The binder covers a patch of strands, loops and helical edges on the bacterial cysteine protease YraA, where exposed tyrosines lie among acidic side chains, with the target's N-terminus to one side.

The target sequence is: MKKVSVILADGFEEIEALTAVDLLRRAQIYVDTVSITEEYTVHGAHGINVQTEDLFEEVNFVESDMIVLPGGMPGTLNLDAHSGVRRVVKDFFEEGKYIGAICAGPTVLANLGLLKGKRITCHPTVEQDIQGAVITKVPVTVDNNVITGRGAGAAVDFALKLIEVLAGSDKAKRDWRDDCV

The starting design, a 66-residue minibinder, is: GASHLTRRERREFAVRREAKTIFMELHDEFDVPNMTVDEFVALAKEQGYDDPEIIESLVDFHYMYQ

Predicted complex (target, then binder):
């Protein structure tokens, strides 16, 4: 069973995070929801609170096949400020393990200097903050082990691409033939 | 972290964490997605997992991944 760690900070974007969690689980991909705070409950940017499964320090990221960085404000700023998140992102990037980042989430990779020469998408409001990348401005972009999404309006397409890279296109289609995706 | 958790709440998280590991192991070895909840519970008991708290948590995981 493939394992995904979805990393949540206070101020995370609920559509982006919860769509990924829901669709990945429906695809039989194990999802661990991870709080970077001292509490298991994390407060979403639009007031939806989520009880996570693990605190960041409780997770063995060696066992994770993918990490996912939702957008949202201040959620993205809180992810970027967390030294452990920055280390894990760097480790996954260098090891060729998958990183999903959506909306403002790609700025975490950009601030580590990881997106130079990469093709990515992101929220229009952070495009100027991402230096050295080719901003594709499409809903979802894959460049090697980095999967990026534009924002909440691309959340379904982003989640389906995560399923595709981990488990194949047939698995991604199986989730939502009847839900018109 | 977890400074506000009671002894009971810490127990519940520990049980849930153990059940996550068991769920992933059973899912890797058996065709769990095609099982009913009753078939999955029977499988878990055959594999030696018969603690009621563990079984309850495994049932939650089975529904979660439907």
């Amino acid at each position: 069973m493939k394992k995904v760690s979805v990393i949540l900070a206070d101020g995370f974007e609920e559509i982006e995070a919860l769509t990924a969690v829901d669709l990945l689980r429906r695809a039989q991909i194990y999802v661990d929801t991870v709080s970077i705070t001292e509490e298991y409950t994390v407060h979403g940017a639009h007031g939806i609170n989520v009880q996570t499964e693990d605190l960041f320090e409780e997770v063995n990221f060696v066992e994770s096949d993918m990490i996912v960085l939702p957008g949202g404000m201040p959620g993205t700023l809180n992810l970027d400020a967390h030294s452990g998140v920055r280390r894990v992102v760097k480790d996954f990037f260098e090891e060729g393990k998958y990183i999903g980042a959506i909306c403002a989430g790609p700025t975490v990779l950009a601030n580590l200097g990881l997106l130079k020469g990469k093709r990515i998408t992101c929220h229009p409001t952070v495009e100027q903050d991402i230096q050295g990348a080719v901003i594709t401005k499409v809903p979802v972009t894959v460049d090697n082990n980095v999967i990026t999404g534009r924002g909440a309006g691309a959340a379904v397409d982003f989640a389906l691409k995560l399923i595709e890279v981990l488990a194949g296109s047939d698995k991604a289609k199986r989730d939502w033939r009847d839900d018109c995706v | 972290g977890a400074s506000h958790l009671t002894r009971r709440e810490r127990r519940e998280f520990a049980v849930r964490r153990e059940a996550k590991t068991i769920f992933m192991e059973l899912h890797d070895e058996f065709d769990v997605p095609n099982m009913t909840v009753d078939e999955f519970v029977a499988l878990a008991k055959e594999q030696g997992y018969d603690d009621p708290e563990i079984i309850e948590s495994l049932v939650d995981f089975h529904y979660m991944y439907q």

All structures and binding outcomes here are model outputs, not measurements. Each design is compared with the reference, meaning the best design so far.

At the start, the binder's first helix makes most of the contacts. Its F13 lies against target Y40 and its M24 against target Y30, while R17 and K20 form salt bridges to the target's acidic cluster of D32, D54 and E58. From the third helix, M64 and Y65 reach target R25.

F23E, in the first helix, is a predicted loss for binding. The phenylalanine rests against target M1, and with glutamate the binder has no reliably modelled placement. A carboxylate is probably a poor partner for that nonpolar side chain.

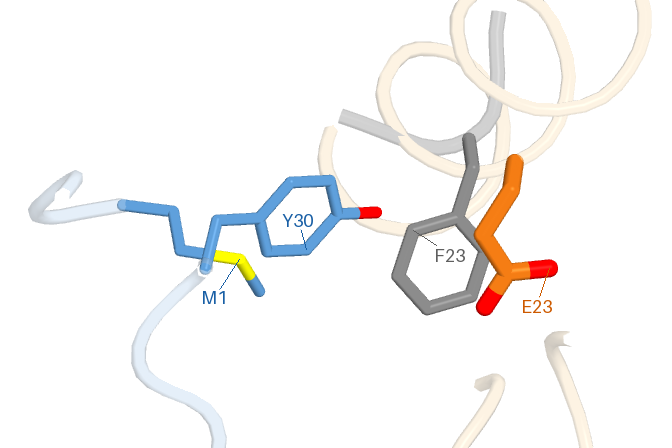
F23E beside target M1 and Y30, with the old side chain in gray, the new one in orange and target residues in blue. Each close-up shows one of several predicted models, with close polar atoms joined by dashes; the description keeps to bonds found in a majority of the models.

Put simply, Y65H is expected to make the binder stick to the target less tightly. Binder Y65 nestles against target M1, R25 and Y30. Its side chain hydrogen bonds to R25 and the backbone of V31, and its own backbone bonds to Q28. The histidine design gives an uncertain complex, perhaps because the smaller ring cannot span the same site.

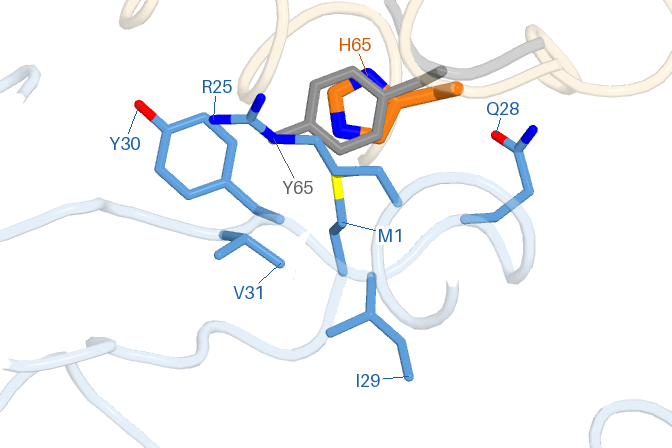
Y65H with target M1, R25, Q28, Y30 and V31.

For binding to the target, Y65L is computed to be strongly detrimental. Again the binder cannot be placed with confidence. Leucine is hydrophobic, but has neither tyrosine's flat ring nor its hydroxyl, which suggests that nonpolar bulk is not enough here.

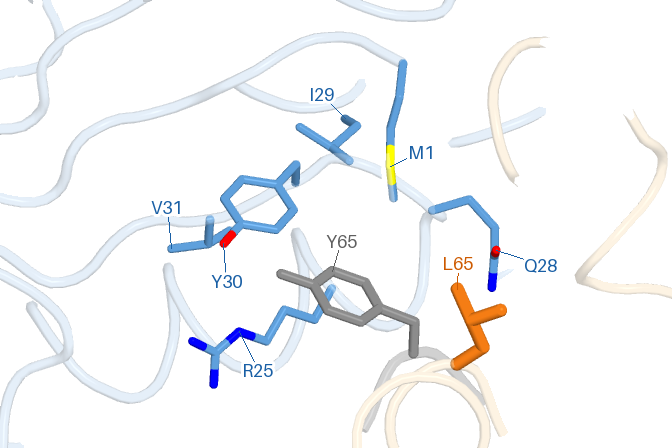
Y65L laid onto the reference pose, near target R25, Y30 and V31.

M24Y, in the first helix, makes the binder superior to the reference in predicted binding. Methionine lies against target Y30 alone. Tyrosine keeps that contact, extends to target K3 and hydrogen bonds to D32, with a backbone hydrogen bond to Y30 as well. A ring with a polar tip seems to suit this border between aromatic and charged surface. Nearby, binder K20 gains a salt bridge to target E53, while binder R17 loses its bridge to D54. This design becomes the reference.

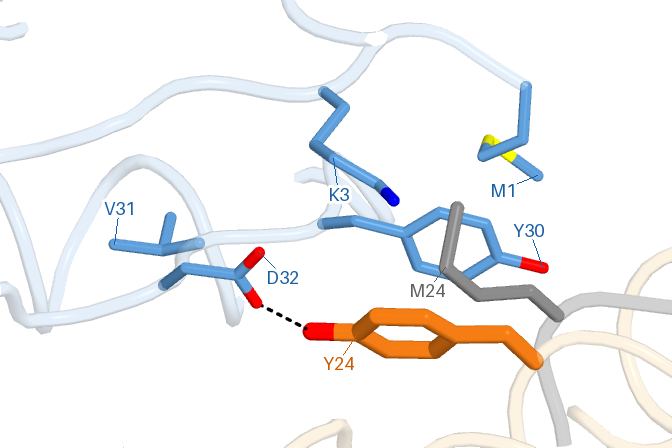
M24Y with target K3, Y30 and D32.

In the modelled complex, the Y24R variant binds less favorably than the reference. Arginine still lies along target K3 and Y30 and finds a hydrogen bond to the backbone of M1. However, it gives up the bond to D32 and brings a positive charge close to that of K3, either of which could explain the decline. Y24 stays.

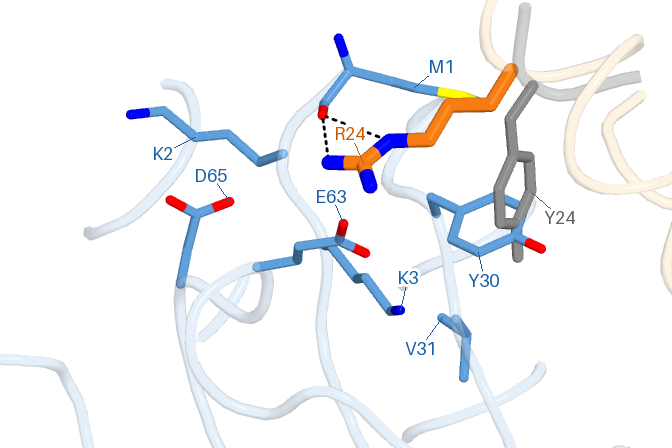
Y24R with target M1, K3 and Y30.

K20R, a helical turn away, is a predicted gain for binding. Lysine forms salt bridges with target D32, E53 and D54. Arginine bridges to D32 and D54 while pressing against D32 and E53, and binder R17 recovers its bridge to D54. Since the charge is unchanged, the benefit plausibly comes from how the broad guanidinium group fits among the carboxylates. The reference is now K20R/M24Y.

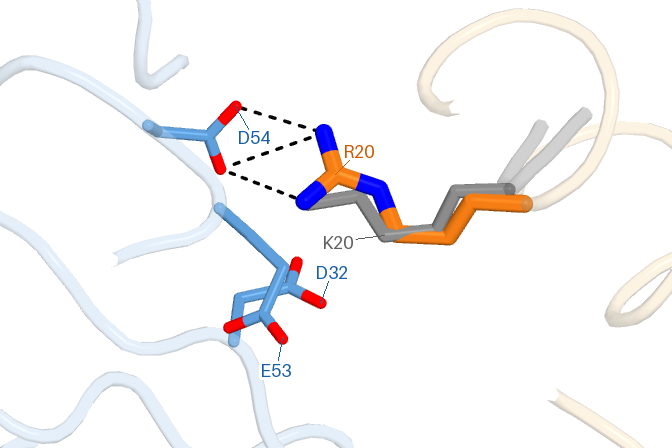
K20R with target D32, E53 and D54.

In short, M64I is expected to leave the binder sticking about as tightly as before. This third-helix methionine leans on target R25, which isoleucine only grazes. Binder Y65 also loses its hydrogen bond to R25, while binder D28 gains one to the backbone of target M1. These contacts may be minor or may offset each other. The mutation is not kept.

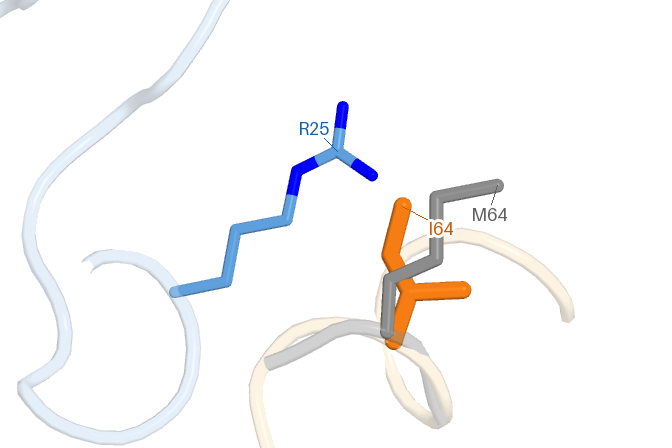
M64I beside target R25.

For binding to the target, F13R is predicted to be beneficial. In the reference, this first-helix phenylalanine touches target Y40 and Q51. Arginine stays against Y40 and adds hydrogen bonds to the backbone of target T52 and E53, and its charge probably suits the acidic surroundings. The gain comes despite lost hydrogen bonds from binder R17 to target Y40 and from binder Y65 to target R25. The reference becomes F13R/K20R/M24Y.

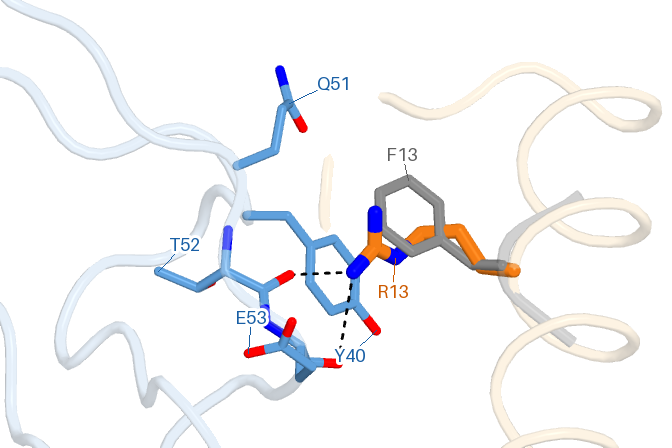
F13R with target Y40, Q51, T52 and E53.

H4R, in the binder's N-terminal loop, leaves computed binding on par with the reference. Histidine only brushes target E39, whereas arginine forms a salt bridge with it. Meanwhile, hydrogen bonds disappear between the backbone of binder G1 and target E57, and between binder R13 and the backbone of target E53. The exchange may be even, or a bridge from a loop may be worth little. H4 is retained.

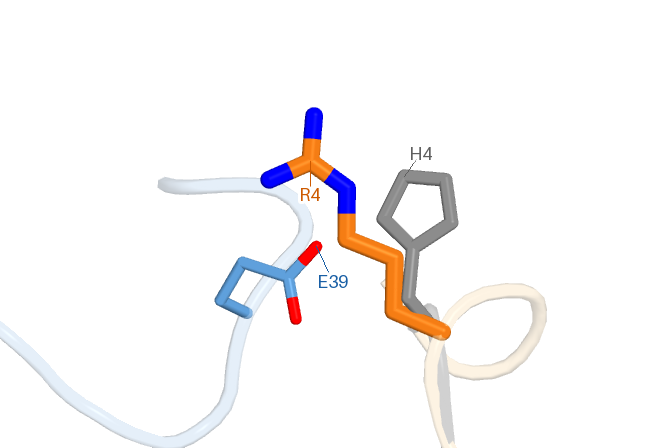
H4R beside target E39.

As modelled, the Y65F variant binds far less favorably than the reference. Phenylalanine keeps the contact with target Y30 and the backbone bond to Q28, but it leaves R25 for M1, Q28 and I29. Without a hydroxyl, it cannot hydrogen bond to the backbone of V31. Binder Y24 also loses its backbone bond to target Y30. Only the hydroxyl differs chemically, so that group likely holds the ring in a position that supports the wider interface.

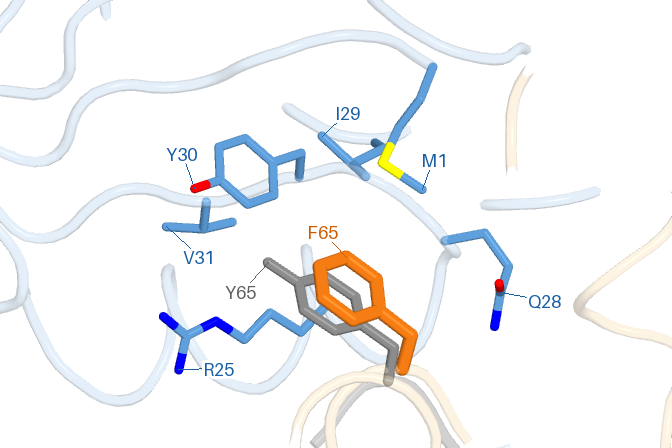
Y65F with target M1, R25, Q28, I29, Y30 and V31.

Y24L is a large predicted loss for binding. Leucine touches target M1 and Y30, but gives up tyrosine's contact with K3 and the hydrogen bonds to Y30 and D32. Binder R20 also stops pressing against D32. Methionine, arginine and leucine all reach Y30 without bonding to D32, so tyrosine's advantage seems to lie in combining a ring with that bond.

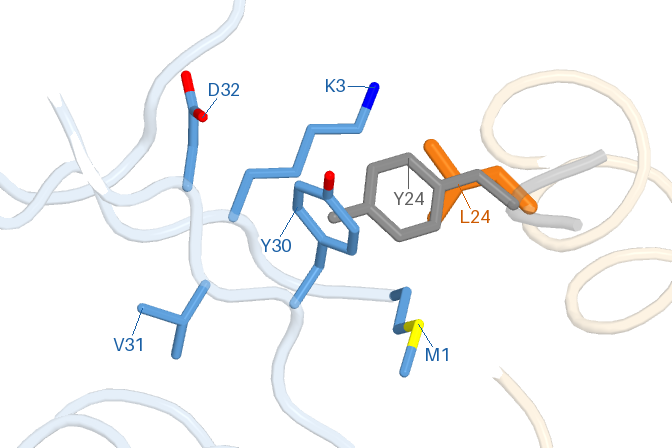
Y24L with target M1, K3, Y30 and D32.

Put simply, S3A is predicted to leave the binder holding on much as before. The serine, in the N-terminal loop, only skims target E38 and E39, and alanine makes no lasting contact. There appears to be little to lose here, and the reference is unchanged.

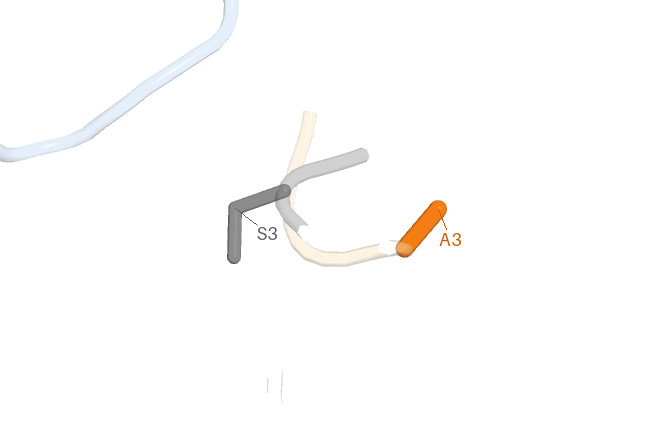
S3A with the old binder laid onto the new pose and no target residue close enough to draw.

For modelled binding, Y65K is severely detrimental. The tyrosine lies against target R25 and Y30 and bonds to the backbone of V31, whereas the lysine design has no dependable predicted placement. Losing the ring and hydroxyl probably does the damage, and a positive charge near R25 may add to it.

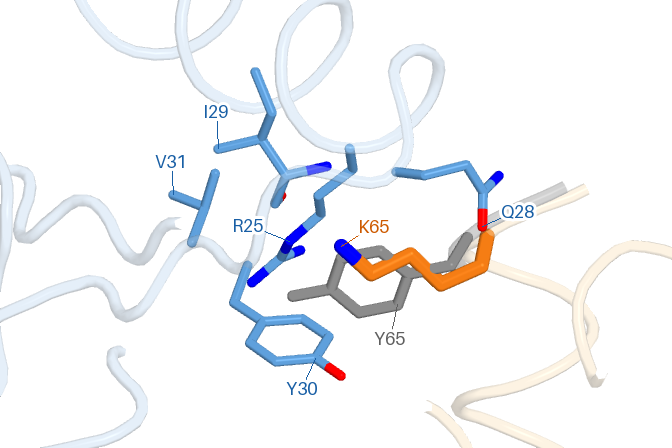
Y65K laid onto the reference pose, near target R25, Y30 and V31.

R20D makes the binder far inferior to the reference in predicted binding. The salt bridges to target D32 and D54 vanish and the binder shifts, leaving aspartate touching and hydrogen bonding to target Y30. Binder Y24 loses its contact with target K3 and its backbone bond to Y30. Lost charge pairing is the likely cause, possibly compounded by repulsion from the acidic cluster.

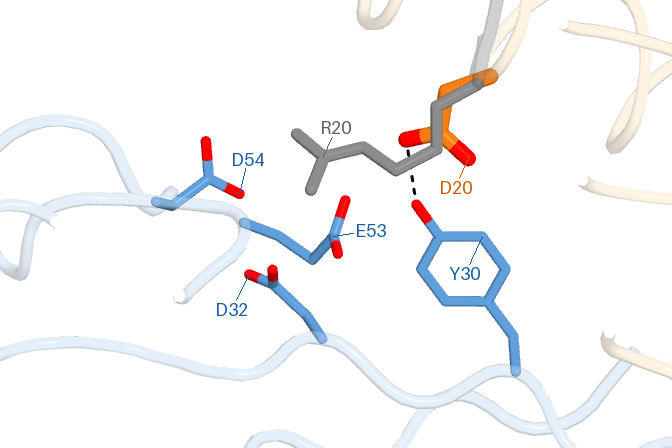
R20D with target Y30, D32, E53 and D54.

In the computed complex, the R20N variant binds far less favorably than the reference. The binder docks differently, with asparagine against target E57 and the bridges to D32 and D54 gone. Asparagine is neutral, so avoiding repulsion is apparently not enough: this position seems to need a long, positively charged side chain. R20 stays.

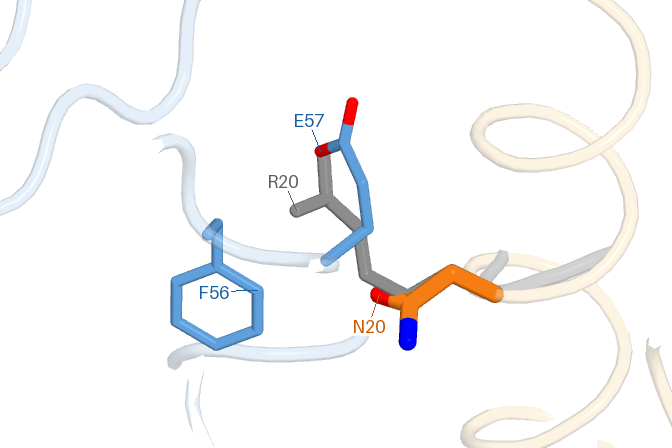
R20N near target F56 and E57, with the old binder laid onto the new pose.

The best design overall is F13R/K20R/M24Y. It is predicted to bind far better than the starting design, and its interface is modelled with confidence.

Its sequence is: GASHLTRRERRERAVRREARTIFYELHDEFDVPNMTVDEFVALAKEQGYDDPEIIESLVDFHYMYQ

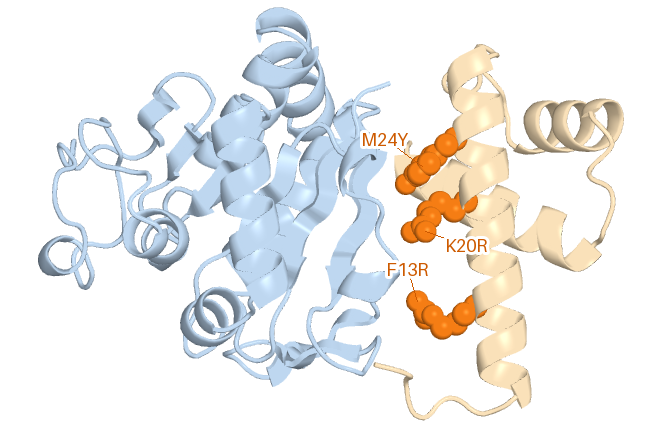
The whole final complex, with the target in pale blue, the binder in pale orange and the F13R/K20R/M24Y side chains as orange spheres.

The predictions favor a binder that presents arginines along one helix face to the target's acidic patch. Binder R20, paired with target D32 and D54, is central: lysine serves less well, and the short aspartate and asparagine disturb the whole placement. Position 13 favors arginine over phenylalanine, apparently because it can lie on target Y40 while bonding to nearby backbone. Binder R16 and R17 add salt bridges, though no mutation tests their worth.

Around target Y30, the predictions favor tyrosine at binder positions 24 and 65, each with its ring against Y30 and its hydroxyl engaged, Y24 with target D32 and Y65 with the backbone of target V31. They disfavor every replacement tried at those positions, even phenylalanine at 65, as well as glutamate at 23. The mutations tried at binder positions 3, 4 and 64 make little difference to predicted binding, so these look like the safer places to vary while R13, R20, Y24 and Y65 are held fixed.